# Mutational analysis of a nanobody against a viral tail protein

Target, a tail protein from a viral metagenome: MATYQIGETVICSITVKDSDGALQNAATSMNVAISRYFPAASIIVAGTTAMTGGGSAGAYSYDFASAGNIAGKYRITYTAVDGTRTTIQDDEFELD

Starting nanobody: QVQLAESGGGLVQPGGSLRLSCSASGGDYRILVMGWYRQAPGKQRELVASISDFRSGSTNYADSVKGRFTISRDNVEKRVYLEMNNLKPEDTAVYYCNALDLLGEYWGQGTQVTVSS

Modelled complex:
């Protein structure tokens, strides 16, 4: 789990691939959520937040400015929608 | 919209035990975290315990309850439980169930726990 100091930009990135492992864009949407789950649960970036990307096939990013947040454990949730298919992937980081 | 219902509060003597239960219903999004907060009169609401669906059910506890309280969940029925053992007068508070999905957080109505001789 990566650790950042409060005030740093946390770069959230993900690569979308098809079933053969080749890069592809999310056909409908590519969204990110950031939540704190410790010490107190809170949604920090709502899960309807679109990521930047798709111009380079399959590569998406979101820059999270961490200033104003408290120290704790944070979860990144990526949601890719491709027609009727939804893929969810999680990552985590800590703020000190 | 997620709706939460707590149960299991009550009056208990010091050293006693209680089990709180919370059920979640509704909502269009996956619940990411469920947990318990408490608020004593004149104090700020504080986290007691939480459990997530991340990494096989990661748990977190306030230092004041570690070793005495255990959070668990039933993913099939969308329930969380708080087993409270060796209760102390300072555990007296209203206990609130809390849930977090991708869009927001939700709270139950609260259940009173009173630890008194």
């Amino acid at each position: 789990m990566a650790t950042y100091q409060i005030g740093e930009t946390v770069i959230c990135s993900i690569t979308v691939k098809d079933s053969d492992g080749a890069l592809q864009n999310a056909a409908t949407s590519m969204n990110v959520a950031i939540s704190r789950y410790f010490p107190a649960a809170s949604i920090i970036v709502a899960g309807t937040t679109a990521m930047t990307g798709g111009g380079s096939a399959g590569a998406y990013s979101y820059d999270f400015a961490s200033a104003g947040n408290i120290a704790g454990k944070y979860r990144i949730t990526y949601t890719a929608v491709d027609g009727t298919r939804t893929t969810i992937q999680d990552d985590e980081f800590e703020l000190d | 919209q997620v709706q939460l219902a707590e149960s299991g509060g009550g009056l208990v003597q010091p050293g006693g035990s209680l089990r709180l239960s919370c059920s979640a219903s509704g909502g269009d999004y996956r619940i990411l975290v469920m947990g318990w907060y408490r608020q004593a009169p004149g104090k700020q609401r504080e986290l007691v315990a939480s459990i997530s669906d991340f990494r096989s059910g990661s748990t977190n506890y306030a230092d004041s309850v570690k070793g005495r309280f255990t959070i668990s969940r039933d993913n099939v029925e969308k329930r969380v439980y708080l087993e409270m053992n060796n209760l102390k007068p300072e555990d007296t508070a209203v206990y609130y169930c809390n849930a977090l999905d991708l869009l927001g957080e939700y709270w139950g109505q609260g259940t009173q726990v009173t630890v008194s001789s």

The site comprised target strand residues A33, S35–F38, S42, I43, V45, R75, T77, T79 and D90–E92, and loop residues P39–A41 and A46–T48. Both chains are numbered sequentially, without an antibody scheme, and residues belong to the binder unless labelled as the target's. All structures and outcomes were computed, and no binding was measured.

## V33D

Following V33D in CDR1, the binder was predicted to bind more tightly. The starting design had no reliable pose, whereas D33 lay against target A41 and formed a salt bridge with target R75. A carboxylate near this arginine plausibly helped orient the binder. The mutant became the running best.

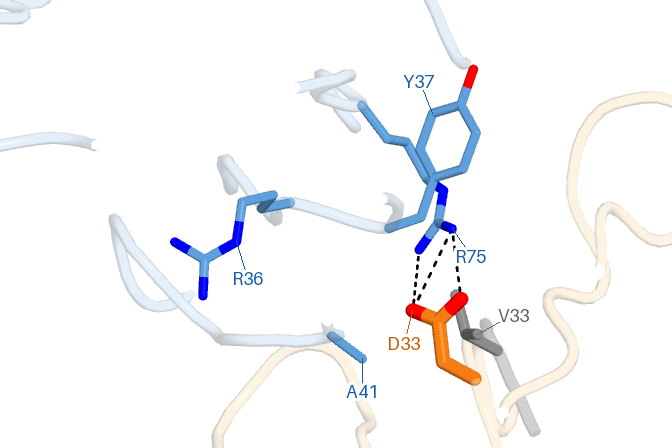
V33D near target Y37, A41 and R75, with the old side chain gray, the new one orange and target residues blue. In every panel, a dashed line is a polar contact in that particular model; only those that persist from model to model count as bonds in the text.

## L100F+L102G

With L100F+L102G in CDR3, predicted binding suffered severely, and no dependable pose remained. L100 had rested on target A41, S42 and I43. L102 had packed against target T77 and shared a backbone hydrogen bond with target G47. Either the added ring or the lost side chain could have been responsible.

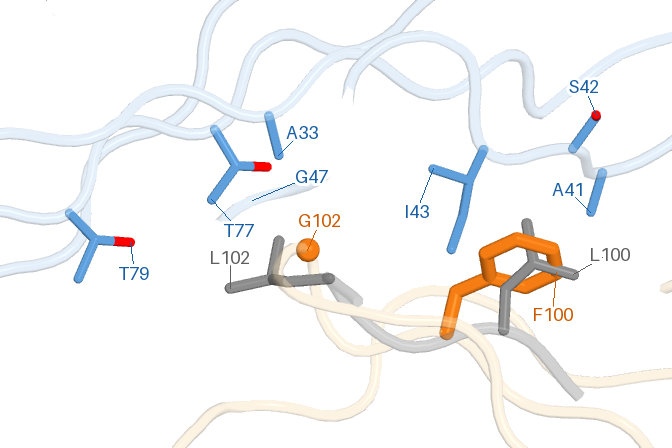
L100F+L102G near target A41, S42, I43, G47 and T77.

## L32N

The predicted effect of L32N in CDR1 was that binding became neither stronger nor weaker. Asparagine kept leucine's packing against target R75 and added a hydrogen bond to it. However, S52 and E105 each lost a hydrogen bond, and the salt bridge to target R75 passed from D33 to D53. Gains and losses apparently balanced, and the mutation was set aside.

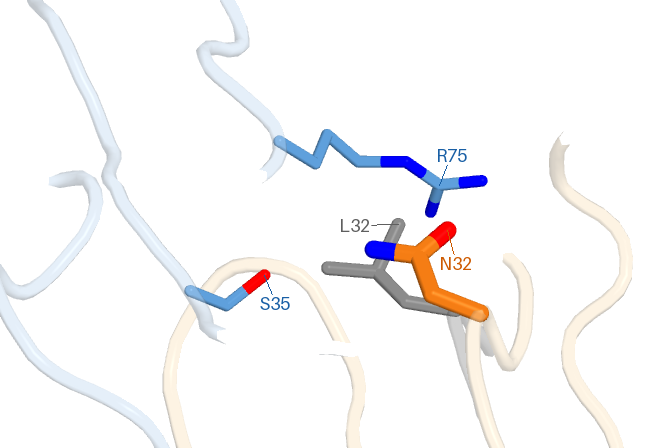
L32N near target S35 and R75.

## L100Y

Grafting L100Y onto the running best greatly loosened its modelled grip. Leucine's fit against target A41, S42 and I43 gave way to an uncertain pose. A rigid ring tipped with a hydroxyl may have suited this largely nonpolar patch poorly.

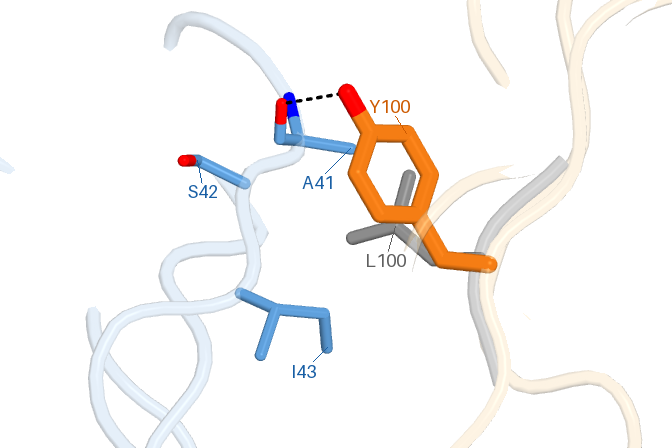
L100Y near target A41, S42 and I43.

## D53N+L100Y

The D53N+L100Y pair severely compromised predicted affinity, again leaving no reliable pose. D53, in CDR2, had only grazed target R75. Because L100Y alone had been similarly disruptive, the cost of neutralizing D53 could not be judged.

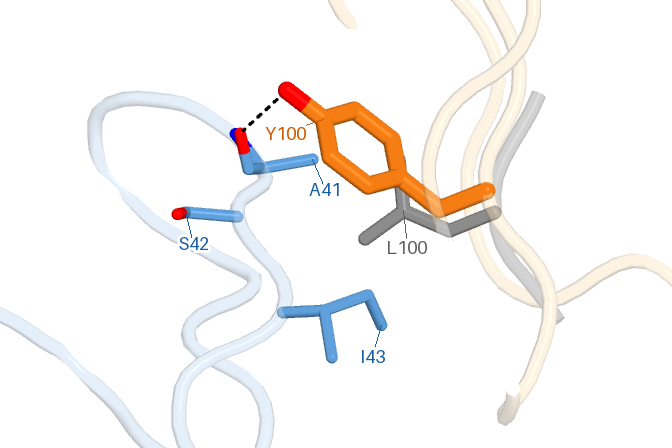
L100Y from this pair, near target A41, S42 and I43.

## E105R

Following E105R in CDR3, the binder was expected to bind far less tightly, and its pose became uncertain. E105 had hydrogen-bonded to target S42 and the backbone of target I43. L32N had shed the first bond harmlessly, so arginine's length or reversed charge may have mattered beyond the lost bonds.

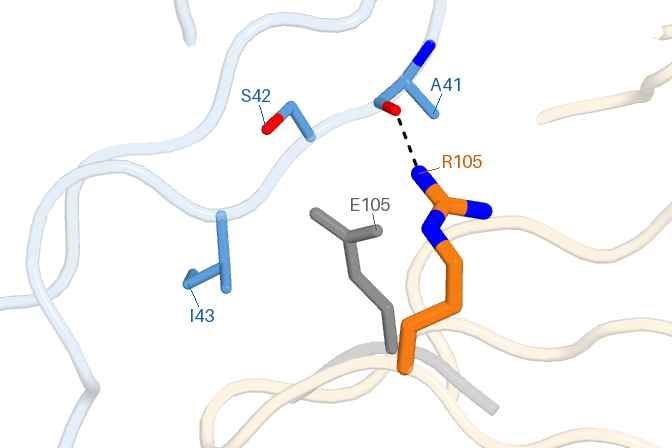
E105R near target A41, S42 and I43.

## L102A

With L102A, computed binding suffered. The backbone hydrogen bond to target G47 survived, but packing on target T77 disappeared, probably because a methyl group could not reach it. R55 also stopped packing against target E92, and E105 lost its bond to target S42.

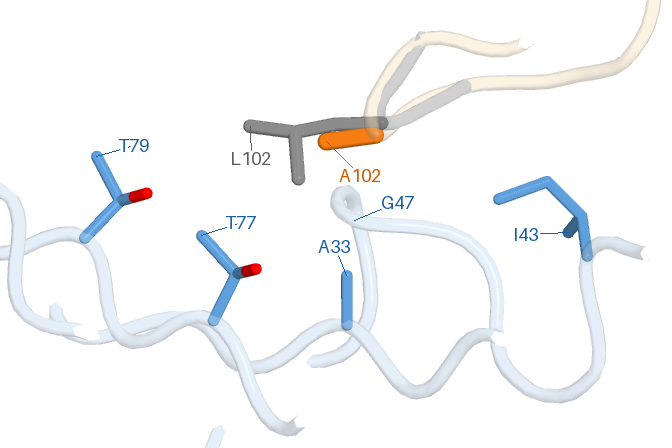
L102A near target A33, G47 and T77.

## L32V+L100F

The expected effect of L32V+L100F was little change in binding. V32 still touched target R75, and F100 covered target A41, S42 and I43 as leucine had. L102 gained packing on target A33 and L103 on target T48, while E105 lost both hydrogen bonds. Phenylalanine could therefore fit at position 100, at least alongside V32, which cast suspicion on glycine in the earlier pair. The running best was unchanged.

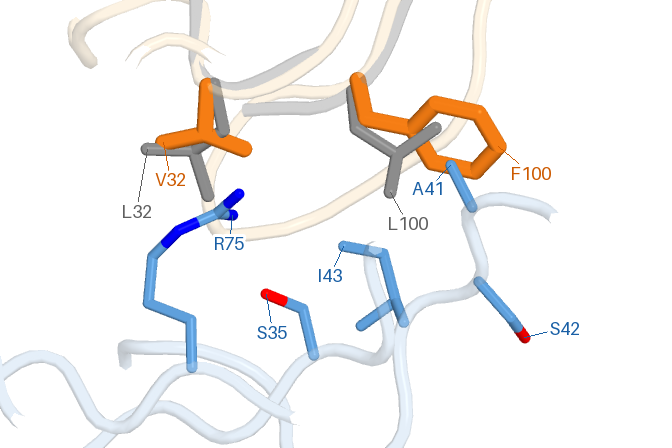
L32V+L100F near target A41, S42, I43 and R75.

## F54R

Grafting F54R onto CDR2 loosened the predicted grip. The phenyl ring had spanned target Y37, R75, D90 and E92. Arginine formed a salt bridge with target D90 but placed its positive charge beside target R75, and neighbouring R55 lost its salt bridge to target E92. A broad, neutral ring seemed better suited to this mixture of charges.

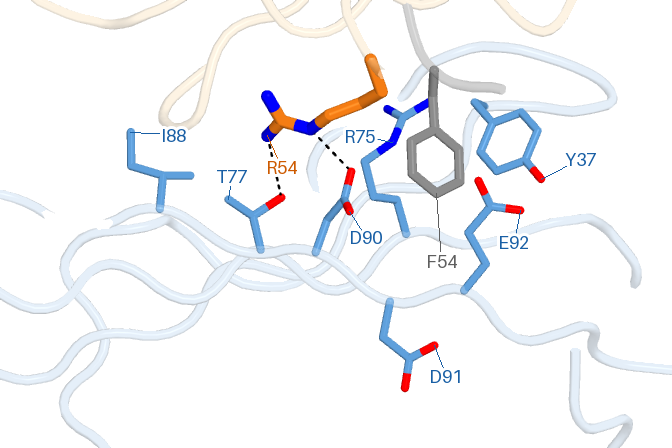
F54R near target Y37, R75, D90 and E92.

## D33F+S56R

The D33F+S56R pair compromised modelled affinity. F33 packed against target Y37 and R75 but gave up the salt bridge and the contact with target A41. Nearby, F54 left target Y37 and S52 lost its hydrogen bond to target R75. Position 56, in CDR2, made no consistent contact as either residue. This pointed toward D33F, although neither mutation was isolated.

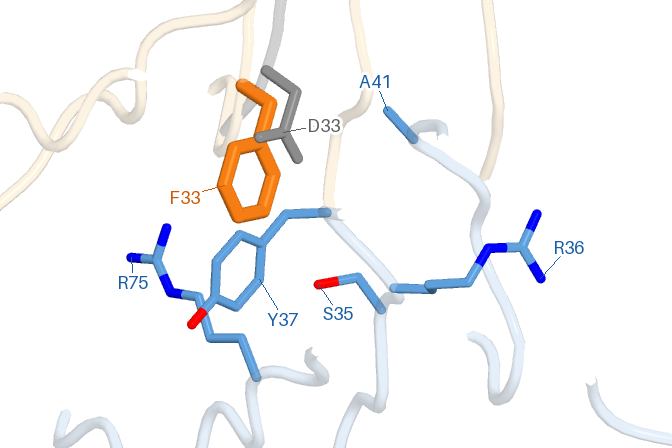
D33F near target Y37, A41 and R75.

## L32N+L103V

Following L32N+L103V, the binder was predicted to bind more tightly. In CDR3, L103 had only brushed target A46, G47 and T48, whereas the shorter valine settled against target G47. N32 stayed on target R75, whose salt bridge again moved from D33 to D53, and E105 lost both hydrogen bonds. Since L32N alone had been neutral, the gain probably came from valine or from the combination. Both mutations joined V33D in the running best.

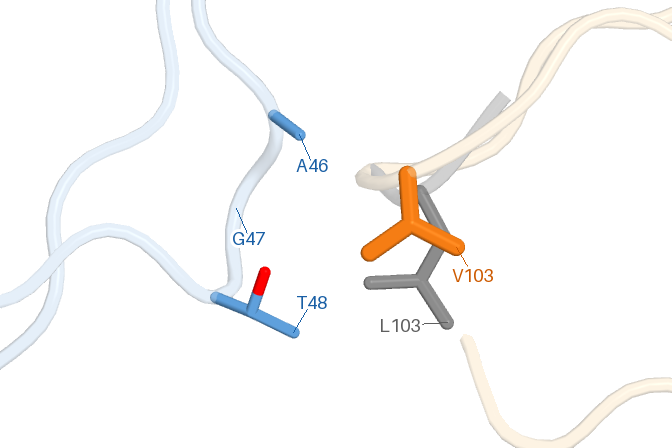
L103V near target A46, G47 and T48.

## D101S

With D101S in CDR3, predicted binding suffered. Both aspartate and serine made only marginal contact with target I43, and L102 gained packing on target A33. The contacts did not explain the decline.

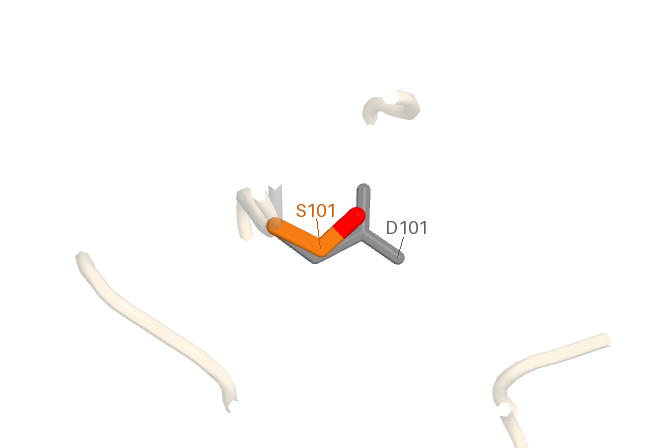
D101S, with no target residue close enough to be drawn.

## S58A

The predicted effect of S58A in CDR2 was essentially unchanged binding. Serine had skimmed target Y37, and alanine packed against it. The added contact was perhaps too small to matter, and the mutation was not kept.

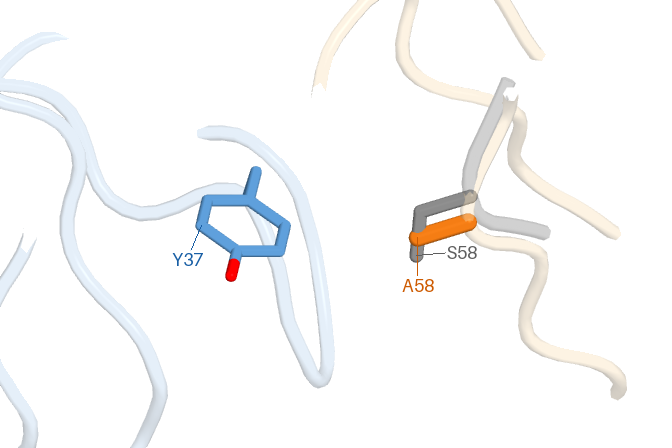
S58A near target Y37.

## S50I

Grafting S50I onto CDR2 greatly loosened the computed grip. Serine had lightly touched target P39, while isoleucine packed on target Y37. Framework L47 lost target A40 and D33 lost target A41. New contacts from the binder's own Y37 to those alanines, and a restored salt bridge from D33 to target R75, did not compensate. The branched side chain may have forced the target loop into a poorer fit.

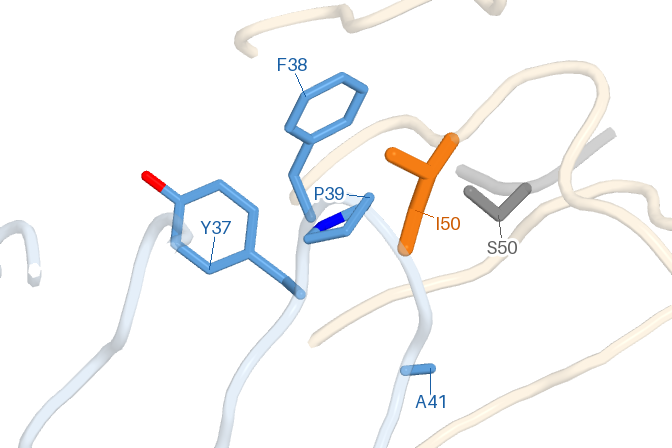
S50I near target Y37, F38, P39 and A41.

## L100V

The L100V mutation boosted predicted affinity. Valine retained the packing on target A41, S42 and I43, while E105 regained both hydrogen bonds and also packed against target S42. The shorter side chain may have let CDR3 sit closer to this strand. The mutant became the running best.

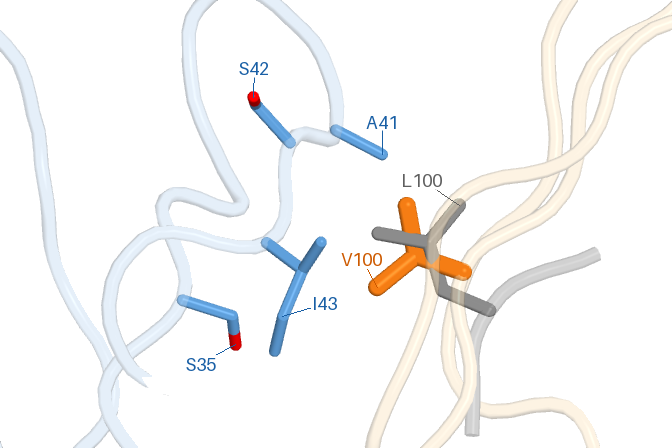
L100V near target A41, S42 and I43.

## L102R

Following L102R, the binder was expected to bind less tightly. As with alanine, the backbone hydrogen bond to target G47 persisted, but leucine's packing, here on target A33, G47 and T77, was lost. A long, charged side chain apparently could not replace a branched hydrophobic one.

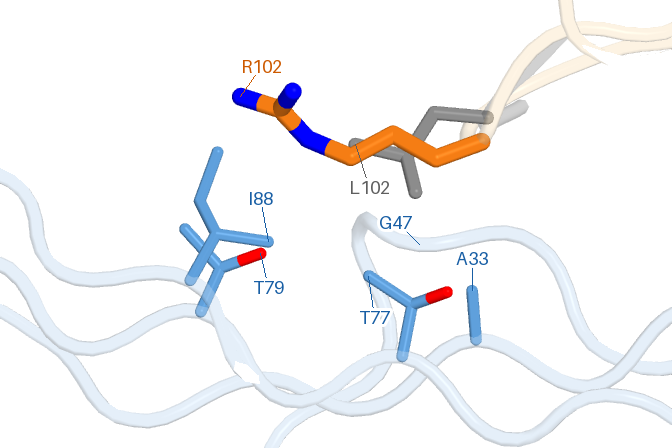
L102R near target A33, G47 and T77.

## Final design and target preferences

The best design carried L32N+V33D+L100V+L103V: QVQLAESGGGLVQPGGSLRLSCSASGGDYRINDMGWYRQAPGKQRELVASISDFRSGSTNYADSVKGRFTISRDNVEKRVYLEMNNLKPEDTAVYYCNAVDLVGEYWGQGTQVTVSS

It was predicted to bind far better than the start, with moderate confidence in the modelled interface.

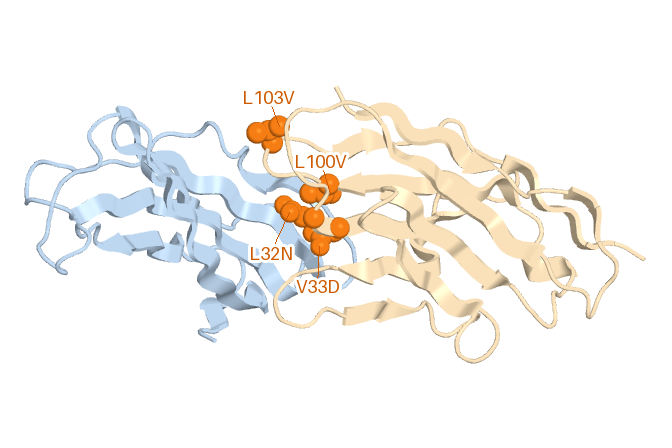
The final complex, with the target pale blue, the binder pale orange and side chains differing from the start as orange spheres.

Around target R75, the predictions favored nearby acidic residues and a neutral ring. In the final model, D53 formed the salt bridge, N32 packed against the arginine and D33 rested on target A41. F54 spanned target Y37, R75, D90 and E92, and R55 paired with target E92. At the adjacent loop, a small residue was preferred at position 50, where serine, like framework N60, hydrogen-bonded to the backbone of target P39.

In CDR3, the predictions favored aliphatic side chains: valine at 100 against target A41–I43, leucine at 102 against target A33, G47 and T77, and probably valine at 103 against target G47. They also favored keeping E105, which bonded to target S42 and I43, and D101, whose role was unclear.

The changes to avoid, on these predictions, were arginine at 54, 102 or 105, tyrosine at 100, isoleucine at 50, serine at 101 and shortening of L102. Phenylalanine at 33 was suspect, though it was tested only in a pair.